The target was a cold-shock DNA-binding domain protein.

Target sequence: MFKNTVLKMGRVKWYDQAEGYGVISPVDGSDEIYVSRRAIANTKNKSLNEGQNVEFSIYRSSHGLSAADVIAF

Starting antibody Fv, numbered sequentially along each chain: VH: EVQLVQSGAEVKKPGSSVKVSCKASGYTFSSHRMSWVRQAPGQGLEWMGEIIIFYDITYYAQKFQGRVTITADESTSTAYMELSSLRSEDTAVYYCARYVFSEMSFDYWGQGTLVTVSS VL: NFMLTQPHSVSESPGKTVTISCTRSSGSFDRLFVQWYQQRPGSAPTTVIYRGNKRPSGVPDRFSGSIDSSSNSASLTISGLKTEDEADYYCQSLDFGVPRHVFGGGTKLTVL

This is the structural model for those sequences.
């Protein structure tokens, strides 16, 4: 279960531009999940804004869970 | 109102195991991670591990790897921590604590369960 | 892996200001990953500061948190000290995305 290809929907809870990370709140009731700048697929500056709707998948590593392939609308 | 209610105090012999329960109420149980943190008498807080309940994924502190098992039962909204091969230095108060990822903090704690390991 | 070091104890008079330090042994603090907990005798900890400088509802604004990157340390400052503030205080941190929480050794605050 290192990479889940099932797409999830969520909303950006917050994103810190200076630190390059933030948190997504999934709509399916799963736990909040972090997102890093590198995971953002579809914005020029690889940035997110509070309240944006996103589509994403789950990436699991020995170091935790994170959002991957994040697409903001 | 969020509440975490833990099982009662236990007295155990060295070499045995203990399983502490933590019943959650007042929120959607699977929507948050649950951590276990212990505190030996007169000592500080020590993180033991966590479970991501929605995915049934666990992470353990290296010190406890191989001796601790953290589980959750969604049907009863109850998390469990089992510590095996008990030693006297495992005497501590054991807390469950709800983690809120967006706040990076443990916002609600159980009342604590004293586990005493004595010969 | 890193450790968080706090002074063992601090004391100050009612009405005064105290600062409790928390120094990270290796790597830099992530400024949003510093939390502070208060623990009174016989009770579970409660959050007084999260994400470096934010207060939960119900925590008075005389509690504040800060990070000094030059000394790689975080601070909890309590102004207008009250006798009810007498407690143990723990800092806590982690690296973003790493499920390993580290607590400082704790600081006993005495209000004399």

All structures and binding effects described here were predicted by computation, not measured.

The first trial was heavy-chain S102T, and the thing to know about it is that it greatly weakened the predicted interaction. Ser102, in CDR-H3, had hydrogen-bonded through its backbone to target Trp14 and Glu32, and through its hydroxyl to Glu32. The variant could not be placed reliably on the target. Since threonine keeps the hydroxyl, the likely problem was fitting its extra methyl group.

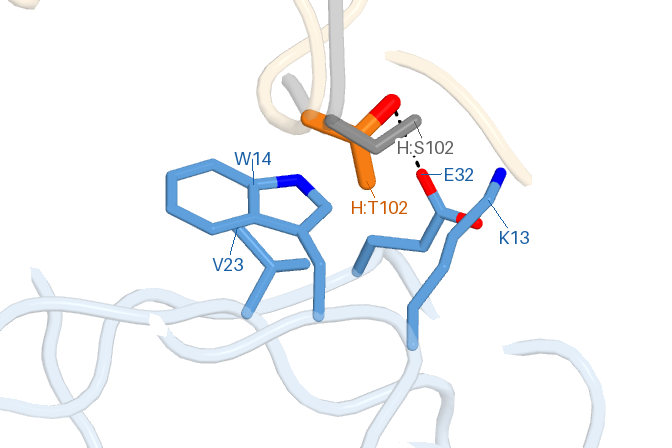
Heavy-chain S102T, with the old side chain gray, the new one orange, and target Lys13, Trp14, Val23 and Glu32 blue. These views use one predicted model apiece and draw its polar contacts as dashes; the text follows the consensus of the predictions, so the two can differ.

Next, light-chain F96K raised predicted binding and became the current lead. In CDR-L3, lysine lay against target Tyr21 and Tyr34 just as phenylalanine had, so the contacts alone did not explain the gain. Plausibly its methylenes preserved the packing while its charge suited the nearby target Glu19.

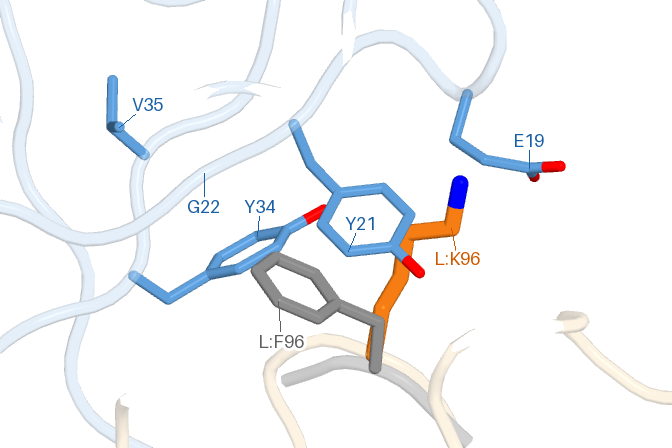
Light-chain F96K beside target Glu19, Tyr21 and Tyr34.

Following light-chain R51Y/K96W, the modeled complex showed severely impaired binding. Arg51 of CDR-L2 had rested on target Trp14, and Lys96 on the two target tyrosines. No dependable pose emerged with the aromatic replacements. Added bulk or lost positive charge could have been responsible, at either position.

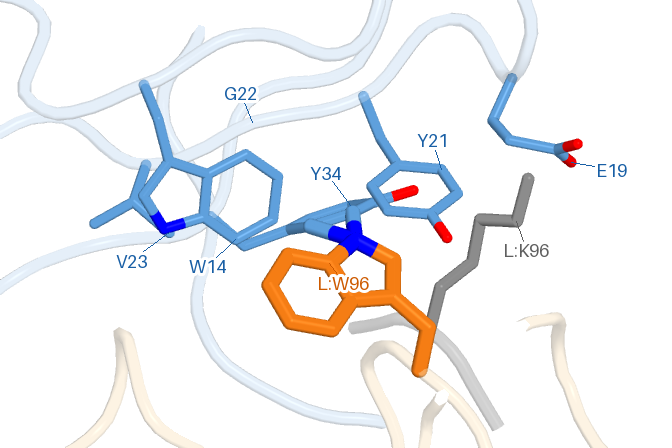
Light-chain K96W with target Trp14, Glu19, Tyr21 and Tyr34.

Predicted affinity following heavy-chain F54A/light-chain R31K turned out far lower. Phe54 of CDR-H2 had covered target Gly29 and Ser30, while Arg31 of CDR-L1 had formed salt bridges with target Asp16 and Glu19. Alanine removed a ring and lysine reshaped a charged group, but the pose was uncertain and their effects could not be separated.

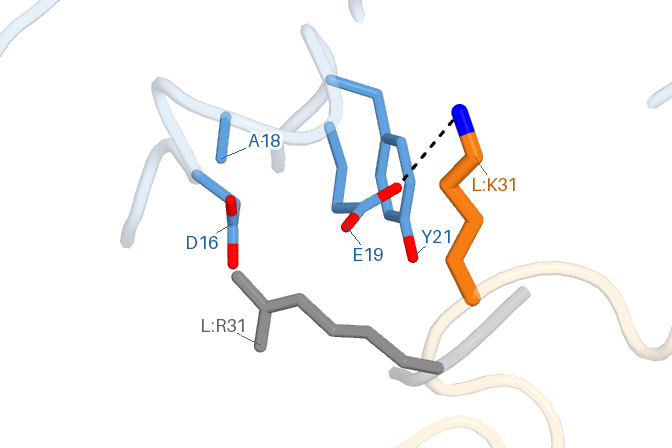
Light-chain R31K near target Asp16, Ala18, Glu19 and Tyr21.

The modeled complex suggested that light-chain D30K, versus the current lead, did not appreciably change binding. Asp30 had packed against and hydrogen-bonded to target Tyr21, while sitting close to the like charge of Glu19. Lysine only grazed Glu19, and light-chain Leu32 lost its contact with that residue. Those losses may have offset any relief of repulsion, and the mutation was not kept.

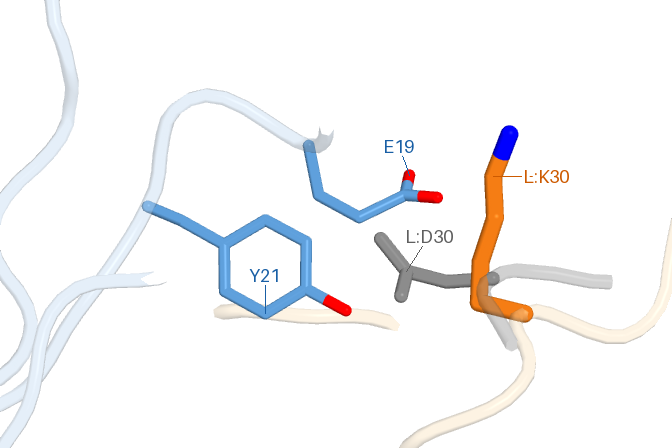
Light-chain D30K beside target Glu19 and Tyr21.

As for heavy-chain I52L, it left the predicted interaction essentially alone and was set aside. Both isomers packed against target Leu65, suggesting that this hydrophobic contact was insensitive to where the side chain branched.

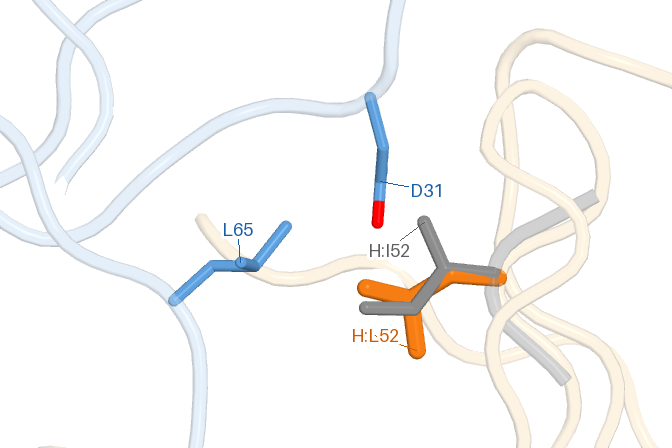
Heavy-chain I52L with target Asp31 and Leu65.

In the next trial, heavy-chain F54A/light-chain D30S lowered predicted binding. Light-chain Ser30 traded the aspartate's contacts with target Tyr21 for a hydrogen bond to Glu19, and heavy-chain Ser102 gained one to target Lys13. However, Ala54 merely brushed the target loop that the ring had covered. Heavy-chain Ser31 lost its bond to target Gly29, and heavy-chain Tyr55 let go of target Lys8 and Ser30. The losses clustered around position 54, which implicated the missing ring without isolating it.

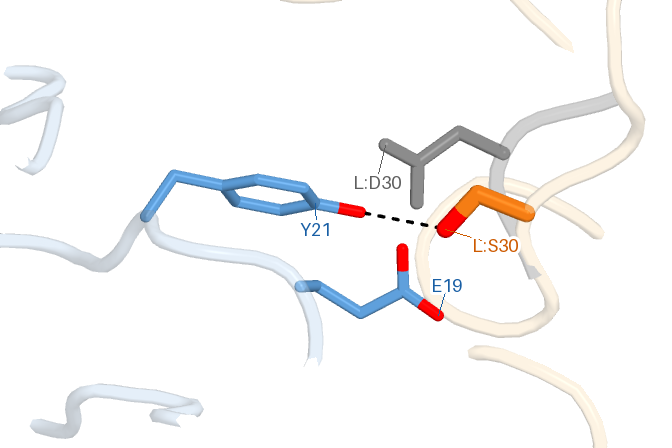
Light-chain D30S near target Glu19 and Tyr21.

With heavy-chain F54Q/Y55N, the complex showed much poorer computed binding. Next to Phe54, Tyr55 had hydrogen-bonded to target Lys8 and packed against Lys8, Ser30 and Leu65. The variant yielded no trustworthy pose, but two polar amides probably could not supply the broad packing surface of two rings.

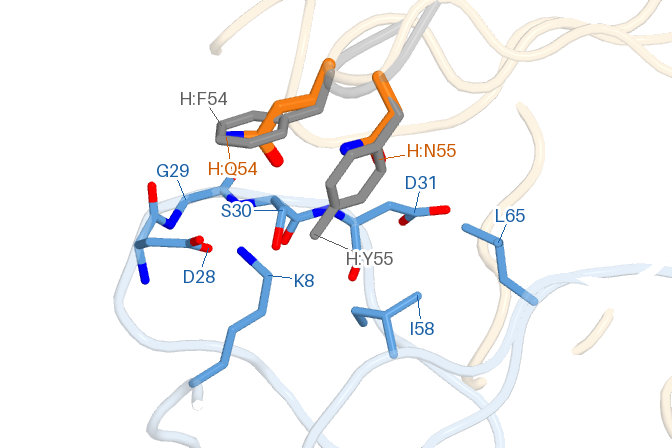
Heavy-chain F54Q/Y55N laid onto the earlier design's pose, with target Lys8, Gly29, Ser30 and Leu65.

Computed affinity after light-chain K96R came out about the same, so lysine stayed. Arginine kept the packing against target Tyr21 and Tyr34 and added a salt bridge to Glu19 and a hydrogen bond to its backbone, while light-chain Leu32 lost contact with Glu19. Either long, positive side chain seemed to serve.

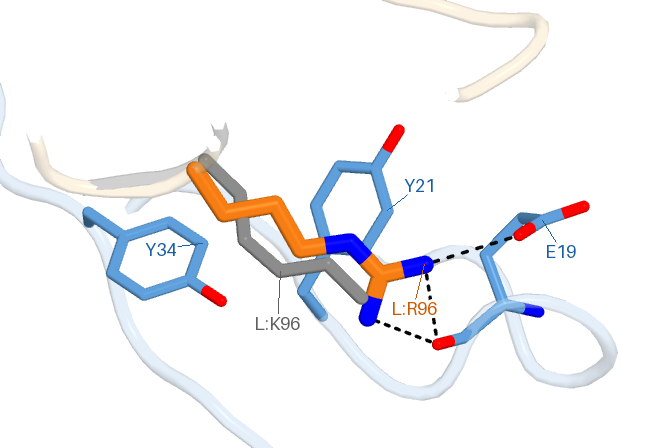
Light-chain K96R with target Glu19, Tyr21 and Tyr34.

The model suggested that heavy-chain F101V tightened binding greatly, and this variant became the current lead. Phe101 of CDR-H3 had lain against target Val23, Glu32, Ile33 and Tyr34, and valine kept all but Ile33 in this model. Heavy-chain Tyr59 gained packing against target Ser62, whereas heavy-chain Ser31 lost its bond to target Gly29 and light-chain Leu32 lost contact with target Trp14 and Glu19. These exchanges did not obviously explain so large a gain. Perhaps the ring had been too bulky for this largely β-strand surface, and valine let the loop sit more comfortably.

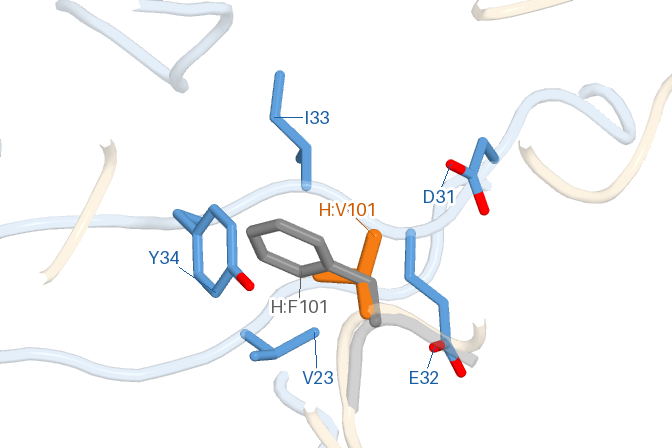
Heavy-chain F101V against target Val23, Glu32, Ile33 and Tyr34.

The point about light-chain D30S/V98S is that it strengthened the predicted interaction, and both mutations joined the current lead. Serine at position 30 replaced a like-charge approach to target Glu19 with a hydrogen bond, while position 98 skimmed target His63 before and after. Light-chain Leu32 regained target Trp14 and Glu19, and light-chain Lys96 also packed against Glu19. The new contacts pointed toward position 30, though neither mutation was tested alone. Since lysine there had brought no gain, a small hydrogen-bond donor may have mattered more than simply removing the acid.

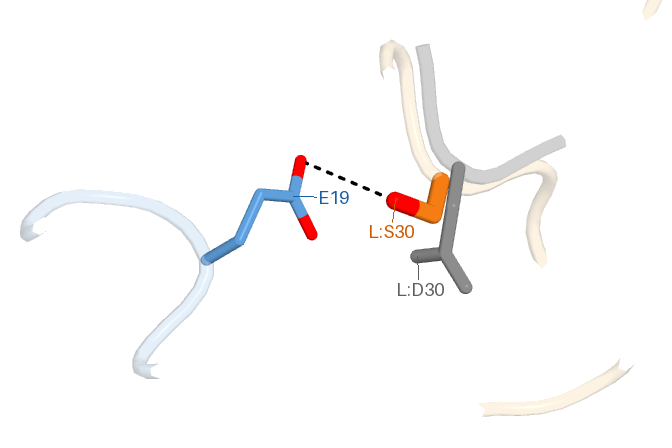
Light-chain D30S beside target Glu19.

Then heavy-chain F54Y/light-chain L94I kept predicted binding steady and was not carried forward. Tyrosine covered target Gly29 and Ser30 as phenylalanine had, consistent with either flat ring suiting a loop with so little side-chain bulk. Position 94 remained in only marginal contact with target Tyr34.

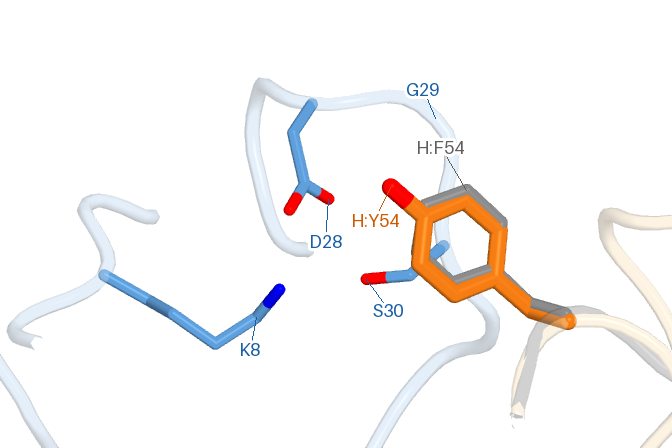
Heavy-chain F54Y with target Lys8, Asp28, Gly29 and Ser30.

Following heavy-chain S31G, the modeled complex showed essentially unchanged binding, and serine was retained. By then this CDR-H1 residue only brushed target Gly29 and Asp31, and glycine touched the same loop as lightly. Contacts present in the current lead between heavy-chain Val101 and target Ile33, and between light-chain Gly97 and target Tyr21, disappeared without evident cost.

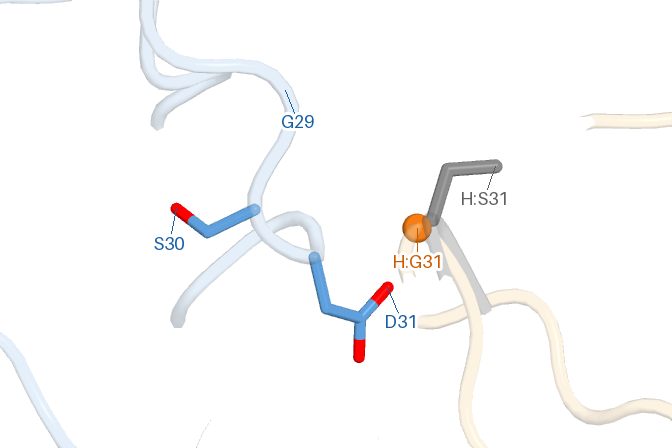
Heavy-chain S31G near target Gly29, Ser30 and Asp31.

Predicted affinity following heavy-chain R33E turned out much the same, so the current lead stood. Arg33 had formed a salt bridge with target Asp31. Glutamate put a like charge there instead, although its backbone hydrogen-bonded to Asp31. The salt bridge may have been worth little overall, as often happens when water competes for the charges.

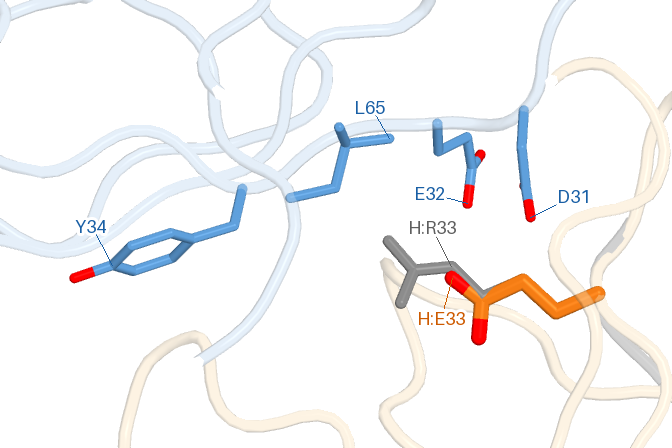
Heavy-chain R33E with target Asp31, Glu32, Tyr34 and Leu65.

The modeled complex indicated that light-chain R31Y neither tightened nor loosened binding appreciably, and it was not adopted. Arginine's salt bridges to target Asp16 and Glu19 and its backbone hydrogen bond to Glu19 gave way to a glancing contact with Glu19. The contacts did not explain this tolerance, but a positive charge here appeared dispensable.

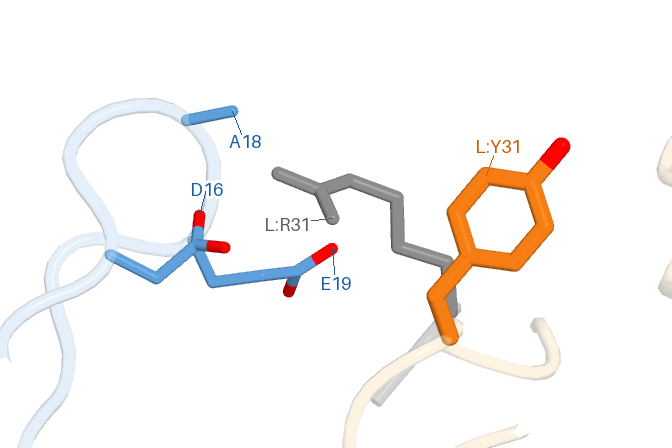
Light-chain R31Y beside target Asp16, Ala18 and Glu19.

The thing to note about heavy-chain I57L/light-chain P99S is that it left the predicted interaction about where it was. Leucine preserved isoleucine's packing against target Arg60. Serine exchanged proline's packing against target His63 and Gly64 for a backbone-to-backbone hydrogen bond with His63. Heavy-chain Tyr59 gained contact with His63, while heavy-chain Tyr55 lost a hydrogen bond to target Ser30. The trades seemed to cancel, and neither mutation was kept.

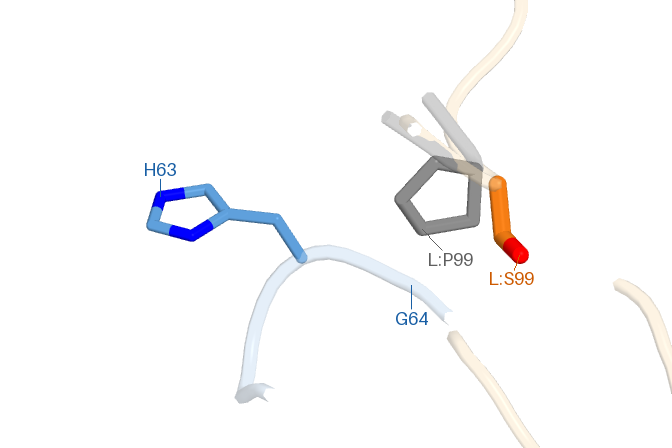
Light-chain P99S near target His63 and Gly64.

In turn, light-chain R51K held computed binding steady, and arginine stayed. Both residues lay against target Trp14, as long cationic side chains often do on an indole ring.

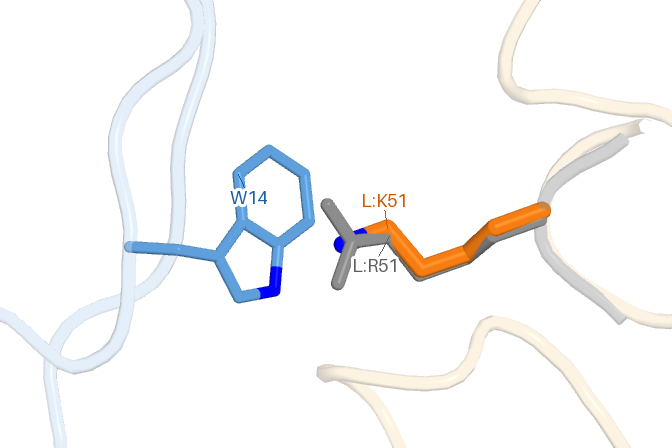
Light-chain R51K beside target Trp14.

After heavy-chain S31A/light-chain G97R, the complex showed impaired predicted binding, and the pair was dropped. Alanine, like serine, touched the target only lightly. Gly97 had made a backbone hydrogen bond to target Tyr21, which arginine gave up for faint contact with Ser62 and His63. Light-chain Lys96 lost its hydrogen bond and packing with target Glu19, and heavy-chain Tyr55 its bond to target Ser30, although heavy-chain Met104 gained contact with target Tyr34. Replacing glycine may have distorted CDR-L3, but the alanine's share was unresolved.

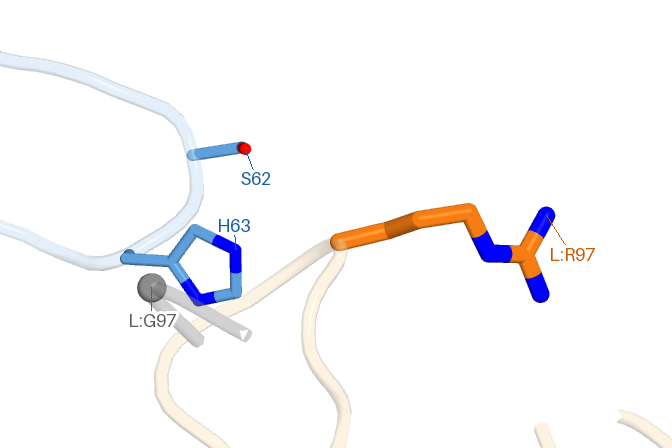
Light-chain G97R near target Ser62 and His63, with the old binder laid onto the new pose.

The best design in the series combined heavy-chain F101V with light-chain D30S/F96K/V98S. It was predicted to bind far better than the start, with a confidently modeled interface.

Final sequence: VH: EVQLVQSGAEVKKPGSSVKVSCKASGYTFSSHRMSWVRQAPGQGLEWMGEIIIFYDITYYAQKFQGRVTITADESTSTAYMELSSLRSEDTAVYYCARYVVSEMSFDYWGQGTLVTVSS VL: NFMLTQPHSVSESPGKTVTISCTRSSGSFSRLFVQWYQQRPGSAPTTVIYRGNKRPSGVPDRFSGSIDSSSNSASLTISGLKTEDEADYYCQSLDKGSPRHVFGGGTKLTVL

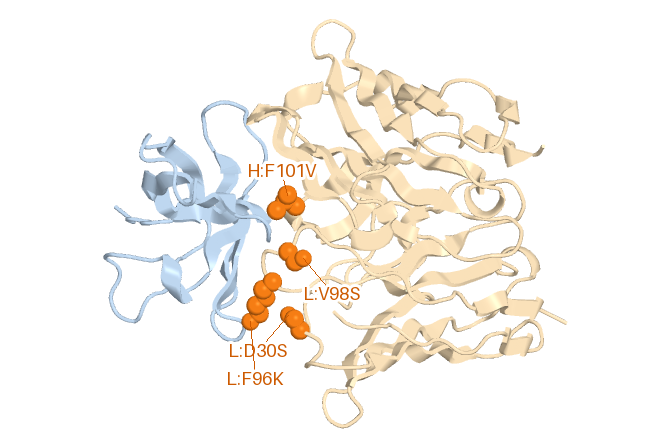
The whole final complex, with the target pale blue, the binder pale orange and side chains that differ from the start as orange spheres.

Taken together, the predictions favored compact side chains in CDR-H3: valine rather than phenylalanine at heavy-chain 101, against target Val23, Glu32, Ile33 and Tyr34, and serine rather than threonine at 102, bonded to target Trp14 and Glu32. In CDR-H2 they favored keeping an aromatic ring at heavy-chain 54 over target Gly29 and Ser30, with Tyr55 beside it reaching target Lys8 and Leu65, although these rings were only ever removed in paired mutations. Either isoleucine or leucine served at heavy-chain 52 and 57.

Around target Glu19 and Tyr21, the models preferred lysine or arginine at light-chain 96 and, less certainly, serine at 30 and glycine at 97. Either cation at light-chain 51 suited target Trp14. The salt bridges from heavy-chain Arg33 and light-chain Arg31 could each be given up with little predicted effect. What the predictions disfavored was extra bulk at heavy-chain 101 or 102, along with combinations that stripped the CDR-H2 rings, replaced light-chain Gly97, or put aromatics at both light-chain 51 and 96.